Biochemist: An exposed β-strand edge offers backbone hydrogen bonds that water satisfies perfectly well, so a binder has to replace that water and fit the surrounding side chains too. That is the problem on this universal stress protein from Sphingobium.

The target sequence is: MTFATILVAIDINDPEHSRSALEAARSLKASQAAATKIHILYVRYYLPVRYAELLSGDFDTQETEEARRRIHDWKIEYGLEDANFVTRRGAVRDEVFEEARRSGADLIIIGSHQPSLSSRMLGSNASAIVRNSPISVLIAREKAAA

The starting minibinder, 76 residues long, is: MLIRAEKIEEEGLIWYFKFYKLPNGKYRLELEEEDGELDAVLLYDVSGLSEEEAIEFAKEAIKELFKILKNFTKRR

Predicted starting complex, target first:
């Protein structure tokens, strides 16, 4: 019934899905009498090693700082200023499950751009998380534009 | 193993529930709100309950979840 630690998986390059997940996290946190820890995770995709060698030495720092600036604004917008934020490079499913384990999360919230759907109509990352998650998953969707 | 599938209509809301019993003794609840903004997959361990008791527990938990989320999405 009550979720003590919630992991919200977002993608700063997909704001509609990210906002839906953050809104659900706000609603659950606000509804619970007990303190709720919110962890926000953004997984950056793998870079092929060849391309990583061509980038400047501060590329990851710049990418991380941009993510922190965007997340700072979203935390304020959704009343989640106390939420922990991490960003990691890797495969989305693996990093989501690893961070859920590290944080002790008992719920994962992910967004979906698709209308109300079975798992086969979700994006590939969301579907993989739903099918394989060791903990409960909430999928927050936005209605399709009219 | 799917053990129950139900369509619930209540106060103008429609939900689709699927209840699975897993090999590890846990239950998996999949639900979809027909025209809403939420789906959920809930995993819970209710060892010691009958299948009917576990299904009833899951139904009550999801009713509370949706009531909470619907109420807060309308705040100003």
């Amino acid at each position: 019934m009550t979720f003590a630690t919630i992991l919200v998986a977002i993608d700063i390059n997909d704001p509609e899905h990210s906002r839906s997940a953050l809104e659900a996290a706000r609603s659950l946190k606000a509804s619970q009498a007990a303190a709720t820890k919110i962890h926000i995770l953004y997984v950056r995709y793998y870079l092929p090693v060849r391309y990583a060698e061509l980038l400047s030495g501060d590329f990851d720092t710049q990418e991380t700082e941009e993510a922190r600036r965007r997340i700072h604004d979203w935390k304020i917008e959704y009343g989640l200023e106390d939420a922990n934020f991490v960003t990691r490079r890797g495969a989305v499913r693996d990093e989501v499950f690893e961070e859920a384990r590290r944080s002790g999360a008992d719920l994962i919230i992910i967004g979906s751009h698709q209308p109300s759907l079975s798992s086969r109509m979700l994006g590939s990352n969301a579907s993989a998380i739903v099918r394989n998650s060791p903990i409960s998953v909430l999928i927050a969707r936005e209605k399709a534009a009219a | 193993m799917l053990i129950r599938a139900e369509k619930i209509e209540e106060e103008g809301l429609i939900w689709y529930f699927k209840f699975y019993k897993l090999p590890n003794g846990k239950y998996r609840l999949e639900l979809e709100e027909e025209d809403g903004e939420l789906d959920a997959v809930l995993l819970y361990d209710v060892s010691g309950l009958s299948e009917e008791e576990a299904i009833e527990f899951a139904k009550e938990a999801i009713k509370e979840l949706f009531k909470i989320l619907k109420n807060f999405t309308k705040r100003r």

Structural biologist: Every structure and every effect on binding here is a computational judgement, not a measurement. The binder's fourth strand pairs with the target's strand at V137 and I139, while binder residues around the end of its helix lie against the target's helix at S27, L28 and S31.

Biochemist: After the binder mutations W15->F + F72->Y, how well does it bind?

Structural biologist: Probably far less well than the parent, our best design so far. W15, on the second strand, has no stable target contact, while loop residue F72 rests on target S27, A30 and S31. The variant has no reliable placement. Burying a hydroxyl could be costly, but either mutation may be responsible.

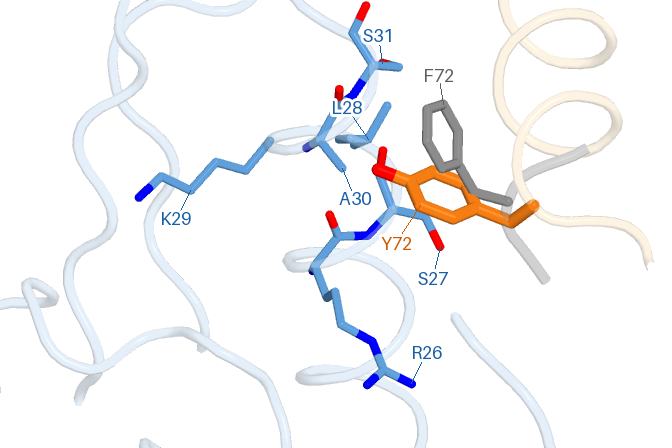
F72->Y overlaid on the parent's pose near target S27, A30 and S31, with the old side chain gray, the new one orange and target residues blue. The close-ups each come from a single predicted structure, whose polar contacts are dashed; some don't hold up in repeat predictions, and the text doesn't count them.

Biochemist: What happens to binding with R28->Q + D39->E?

Structural biologist: It likely goes down. Binder R28, on the third strand, hydrogen-bonds to the target's V130 backbone, and D39 pairs with target I139 and forms a salt bridge with R141. The variant docks uncertainly, and the two effects can't be separated.

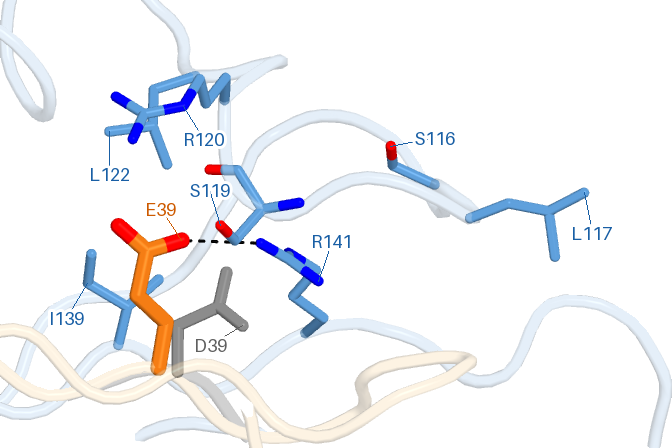
D39->E with target I139 and R141.

Biochemist: Is the I68->F variant stronger or weaker than the parent?

Structural biologist: Neither; it is predicted to be on par. On the binder's helix, I68 touches target S31, whereas the ring reaches S27, L28 and L138. Binder L38 and E64 also pick up contacts, for no net benefit, so I68 stays.

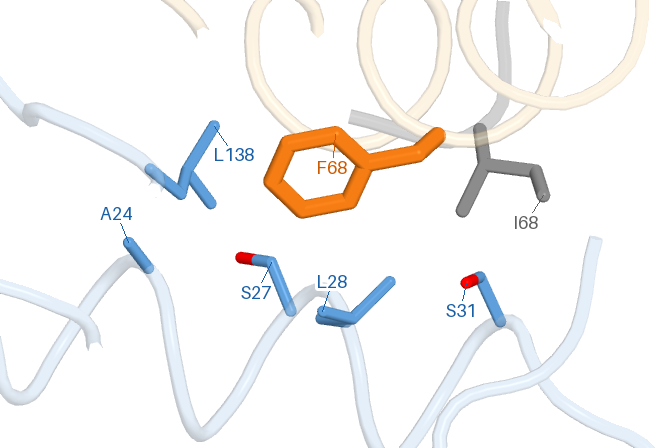
I68->F among target S27, L28, S31 and L138.

Biochemist: What verdict would you give E34->D + D39->L?

Structural biologist: Favourable; predicted binding rises, and this becomes the parent. Loop position 34 makes no lasting contact either way. L39 keeps the backbone pairing with target I139 but gives up the packing and the R141 salt bridge, and the binder shifts. A nonpolar side chain may suit this strand edge, though neither mutation is isolated.

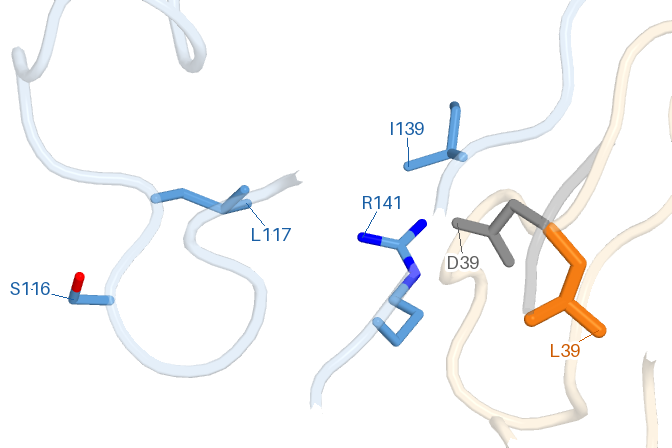
D39->L beside target I139 and R141.

Biochemist: Is R28->M a help, a hindrance or neither?

Structural biologist: A major predicted hindrance, with no convincing complex. Methionine is long and flexible, but lacks arginine's charge and cannot donate that hydrogen bond to the target's V130 backbone.

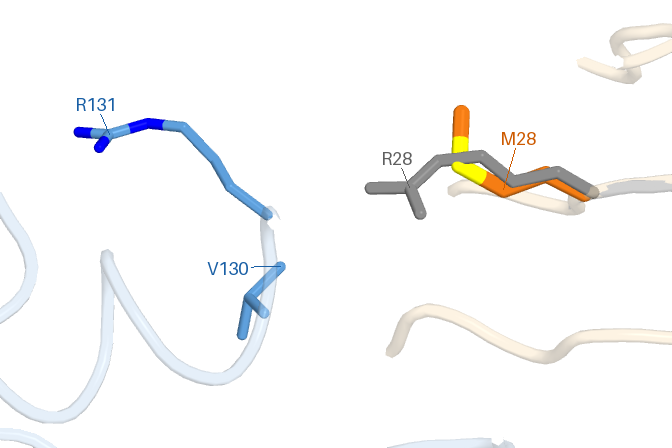
R28->M near target V130 and R131.

Biochemist: How well does it bind after E37->Q?

Structural biologist: Probably about as well, so the parent stands. Either side chain at this loop position only grazes target R141, suggesting the charge is dispensable. Binder V41 loses its packing on target V130 and R28 its hydrogen bond, so that bond alone may not explain arginine's value.

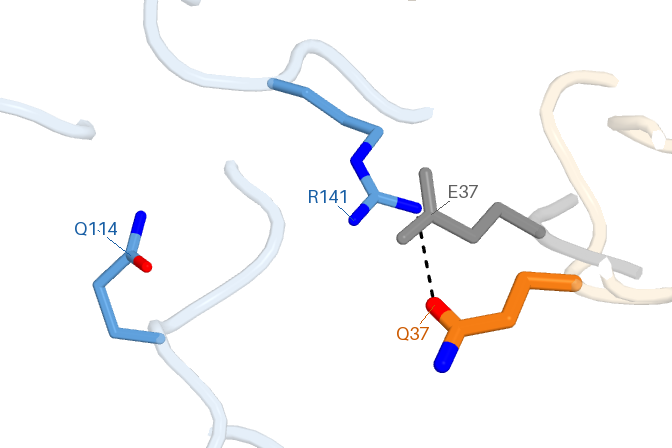
E37->Q near target Q114 and R141.

Biochemist: What does A40->H do to binding?

Structural biologist: It likely falls sharply, and the pose becomes uncertain. A40 sits in the pairing strand, just brushing target V137 and L138. I infer that a bulky, polar ring doesn't fit where the backbones must approach closely.

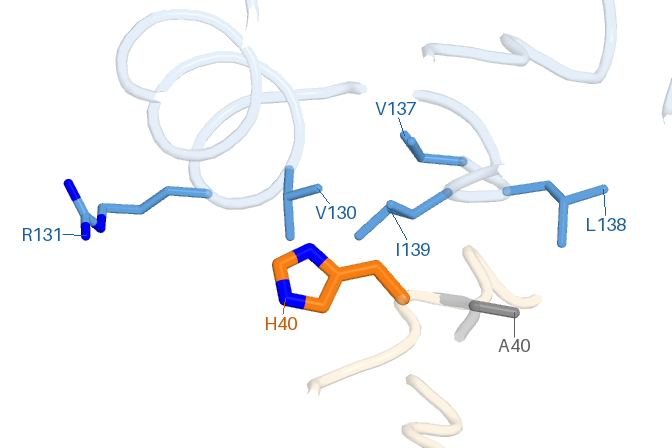
A40->H overlaid on the parent's pose beside target V137 and L138.

Biochemist: Stronger or weaker with R75->I?

Structural biologist: About level in the prediction, and it isn't kept. Neither residue engages the target steadily from the binder's tail. A new hydrogen bond from binder E37 to the target's L122 backbone brings no evident gain.

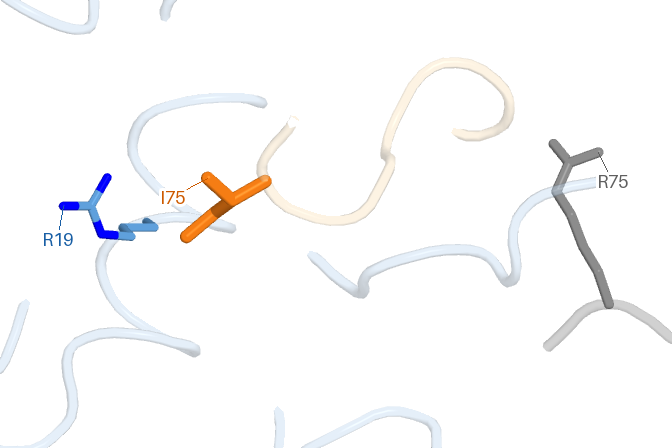
R75->I near target R19, with the old binder overlaid on the new pose.

Biochemist: Your verdict on E37->H + L42->V?

Structural biologist: Unfavourable; computed binding drops, with no dependable docking. E37 hardly meets target R141, but L42, on the pairing strand, lies against target M1. A shorter valine might fall short of that methionine, though the histidine could equally be at fault.

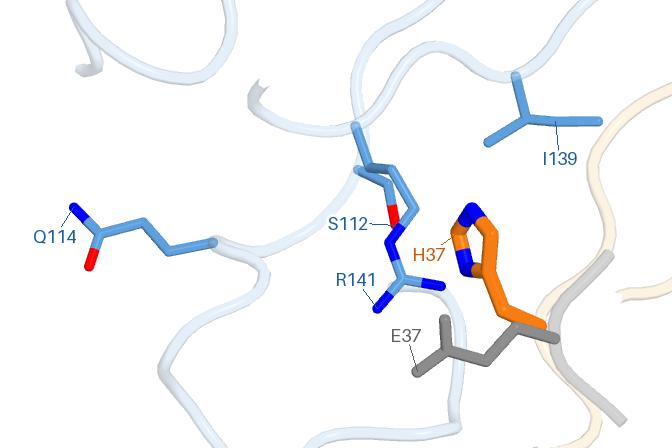
E37->H near target Q114, I139 and R141.

Biochemist: Does R28->I + E64->R help or hinder?

Structural biologist: It is predicted to hinder badly, leaving no settled pose. Isoleucine can't reproduce R28's bond to target V130, and the charge reverses at helix position 64, which only skims target M1. Every replacement of R28 so far accompanies a loss, though only methionine comes alone.

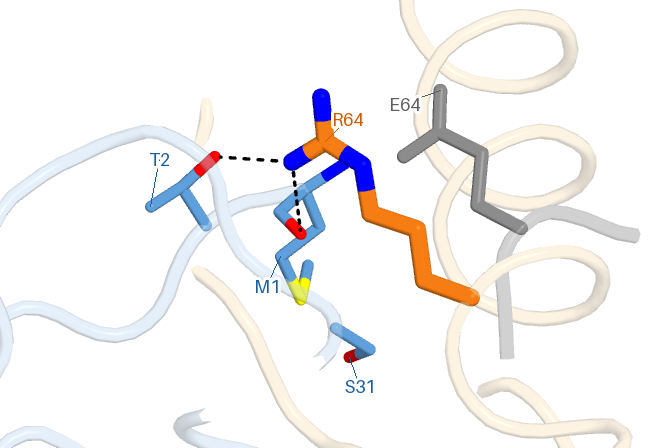
E64->R near target M1, T2 and S31.

Biochemist: And how well does V41->Y bind?

Structural biologist: Probably less well. V41 pairs its backbone with target V137 and tucks against V130, whereas the tyrosine variant can't be placed with confidence. This spot in the middle of the strand may be too tight for a ring.

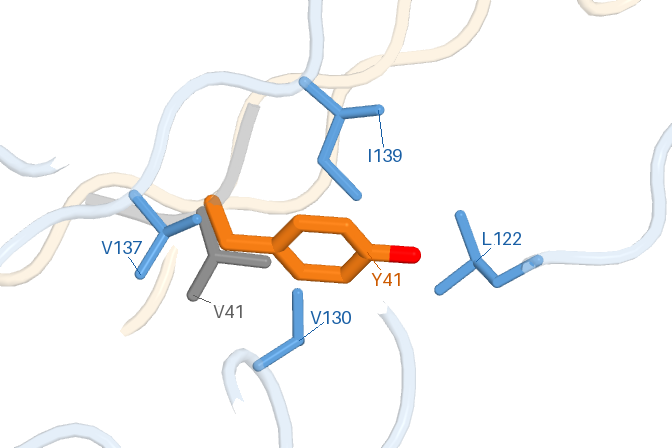
V41->Y among target L122, V130, V137 and I139.

Biochemist: What happens with L43->Y?

Structural biologist: Binding likely goes up, and this is the new parent. Further along the same strand, tyrosine retains leucine's packing on target P134 and I135 and its backbone hydrogen bond to S136, and adds one to the S133 backbone. Flat rings often sit well on proline. Elsewhere, binder E37 reaches target L122 and R75 reaches A144, while R28's hydrogen bond disappears.

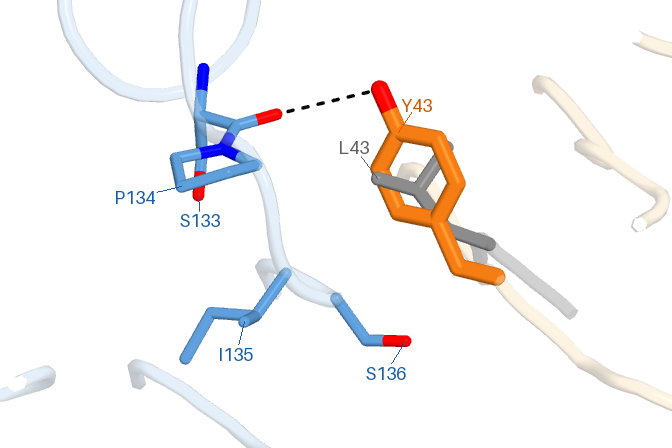
L43->Y against target S133, P134, I135 and S136.

Biochemist: Is L42->F stronger or weaker than that parent?

Structural biologist: Stronger by prediction, so it carries forward. Leucine touches target M1 alone; phenylalanine spans M1 and F3, plausibly covering more of that hydrophobic patch. Binder L39 and A40 now nestle against target I139 and L138 respectively, and binder E33 forms a salt bridge with R120.

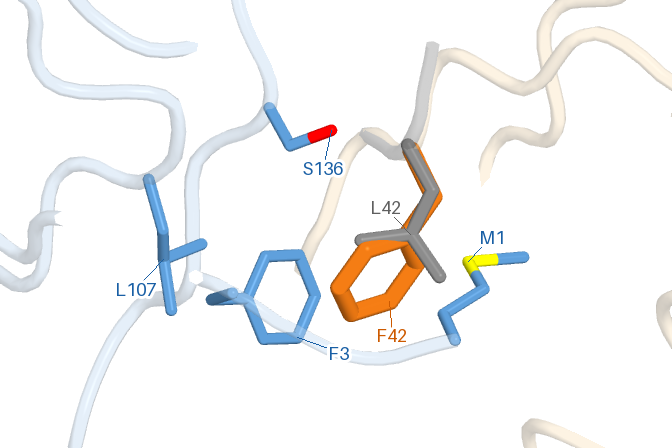
L42->F with target M1, F3, L107 and S136.

Biochemist: What is the verdict on I68->F in this background?

Structural biologist: Unfavourable; predicted binding goes down. I68 now covers target S27, L28 and S31, while the ring keeps only S31. Binder L39 loses its packing on I139, and E33 and D34 their salt bridges to R120. A mutation tolerated earlier seems to fit poorly once the interface has rearranged.

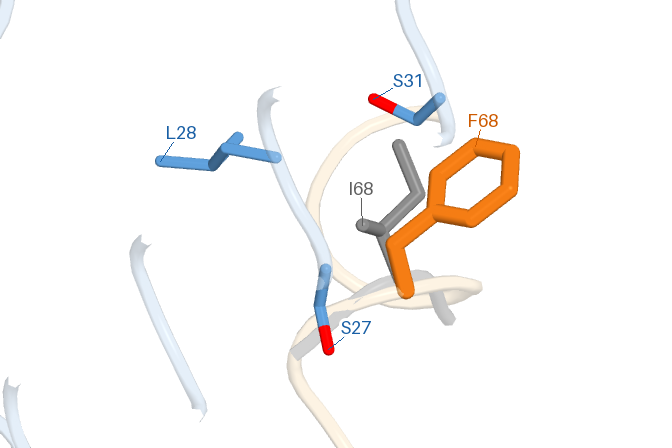
I68->F beside target S27, L28 and S31.

Biochemist: Is D34->E a help or a hindrance?

Structural biologist: Neither, as modelled, and D34 stays. The aspartate's salt bridge to target R120 vanishes with glutamate. Such pairs between loops often contribute little, because water competes for both charges.

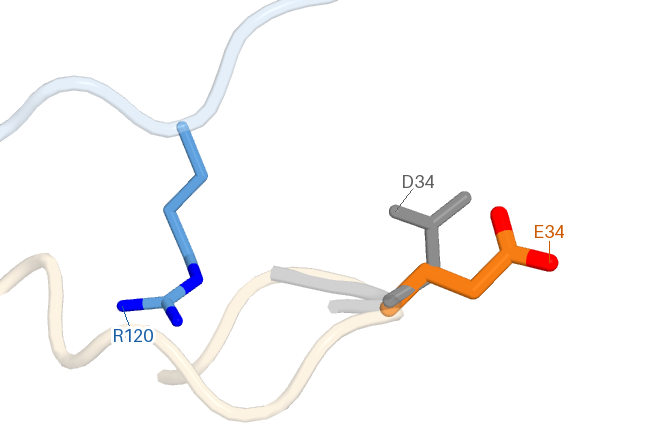
D34->E near target R120.

Biochemist: After Y43->F, how well does it bind?

Structural biologist: Probably about as well. The hydrogen bond to the target's S133 backbone goes, while the contacts with P134, I135 and S136 remain. That points to the ring, more than the hydroxyl, as tyrosine's advantage over leucine. The parent keeps Y43.

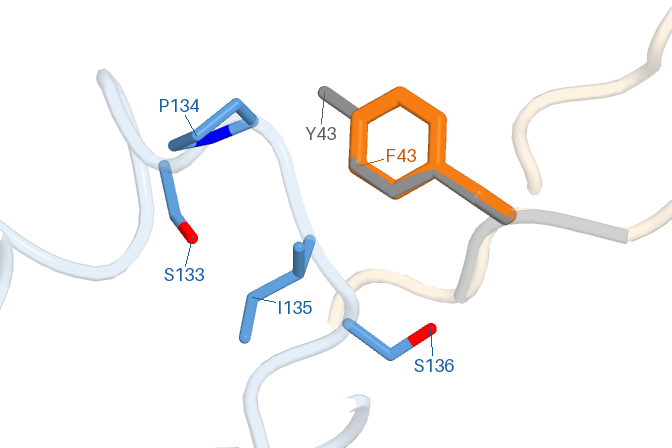
Y43->F against target S133, P134, I135 and S136.

Biochemist: What happens to binding in the D35->T variant?

Structural biologist: It likely rises, making this the parent. Both loop residues only glance off target R120, and binder E33 and D34 lose their salt bridges to it, so the contacts don't explain the gain. Less crowding of negative charge in this acidic loop is one possibility.

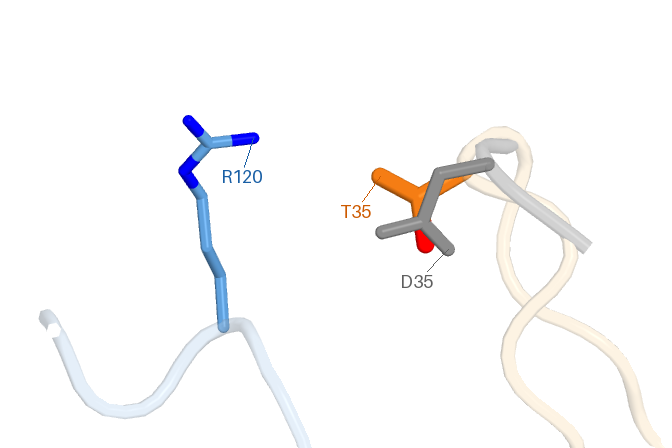
D35->T near target R120.

Biochemist: Is E37->D stronger or weaker?

Structural biologist: Much weaker in the prediction. Glutamate lightly brushes target M121 and L122, while aspartate presses on L122, and binder F42 adds a contact with S136. Since glutamine is tolerated in an earlier parent, length may matter here: the shorter chain could force a charge against leucine.

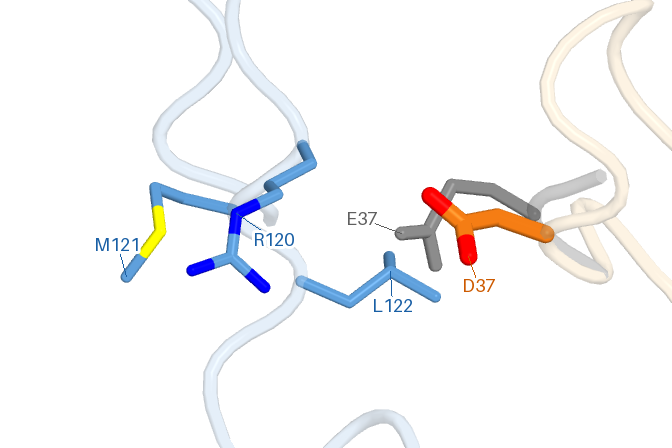
E37->D by target R120, M121 and L122.

Biochemist: And your verdict on F72->M?

Structural biologist: Unfavourable; binding is expected to fall. F72 now rests on target L138, whereas methionine lies against E23 instead. Trading a hydrophobic partner for a charged one plausibly accounts for the loss.

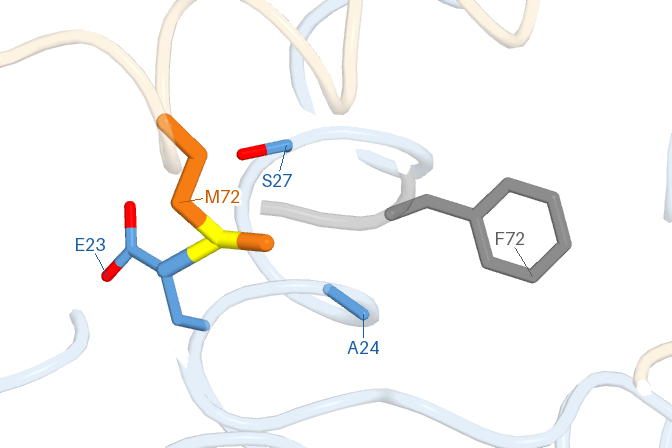
F72->M near target E23, A24 and S27, with the old binder overlaid on the new pose.

Biochemist: Which design comes out best overall?

Structural biologist: The one carrying E34->D + D35->T + D39->L + L42->F + L43->Y. It is predicted to bind far better than the start, with a confidently modelled interface.

Its sequence is: MLIRAEKIEEEGLIWYFKFYKLPNGKYRLELEEDTGELLAVFYYDVSGLSEEEAIEFAKEAIKELFKILKNFTKRR

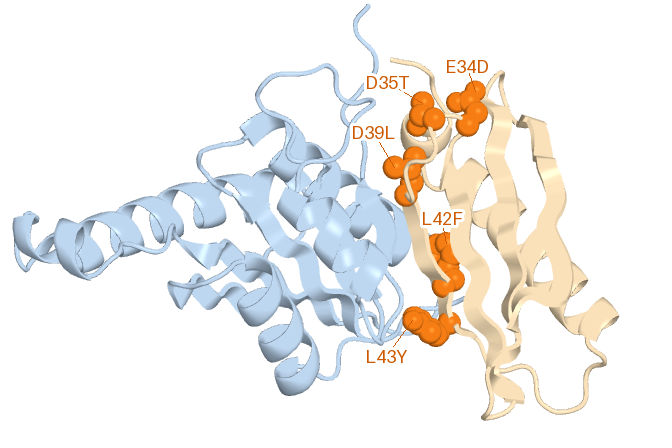
The final complex, with the target pale blue, the binder pale orange and the side chains that differ from the start as orange spheres.

Biochemist: So what does this target want from a binder?

Structural biologist: The predictions favour a paired strand with hydrophobic side chains sized to each position. Binder L39 and V41 hydrogen-bond through their backbones to target I139 and V137, with L39 also packing on L122 and I139. The middle does best with compact A40 and V41. Aromatic rings suit position 42, against target M1 and F3, and position 43, against P134 and I135, where the hydroxyl is optional. Alongside, binder I68, L69 and F72 cover the patch around target L28 and L138.

The predictions argue against rings at 40, 41 and, in the improved interface, 68, and against aspartate at 37 or methionine at 72. They also favour keeping R28, even though its hydrogen bond doesn't last. Salt bridges to target R120 appear expendable, and extra contacts alone are no promise of better predicted binding.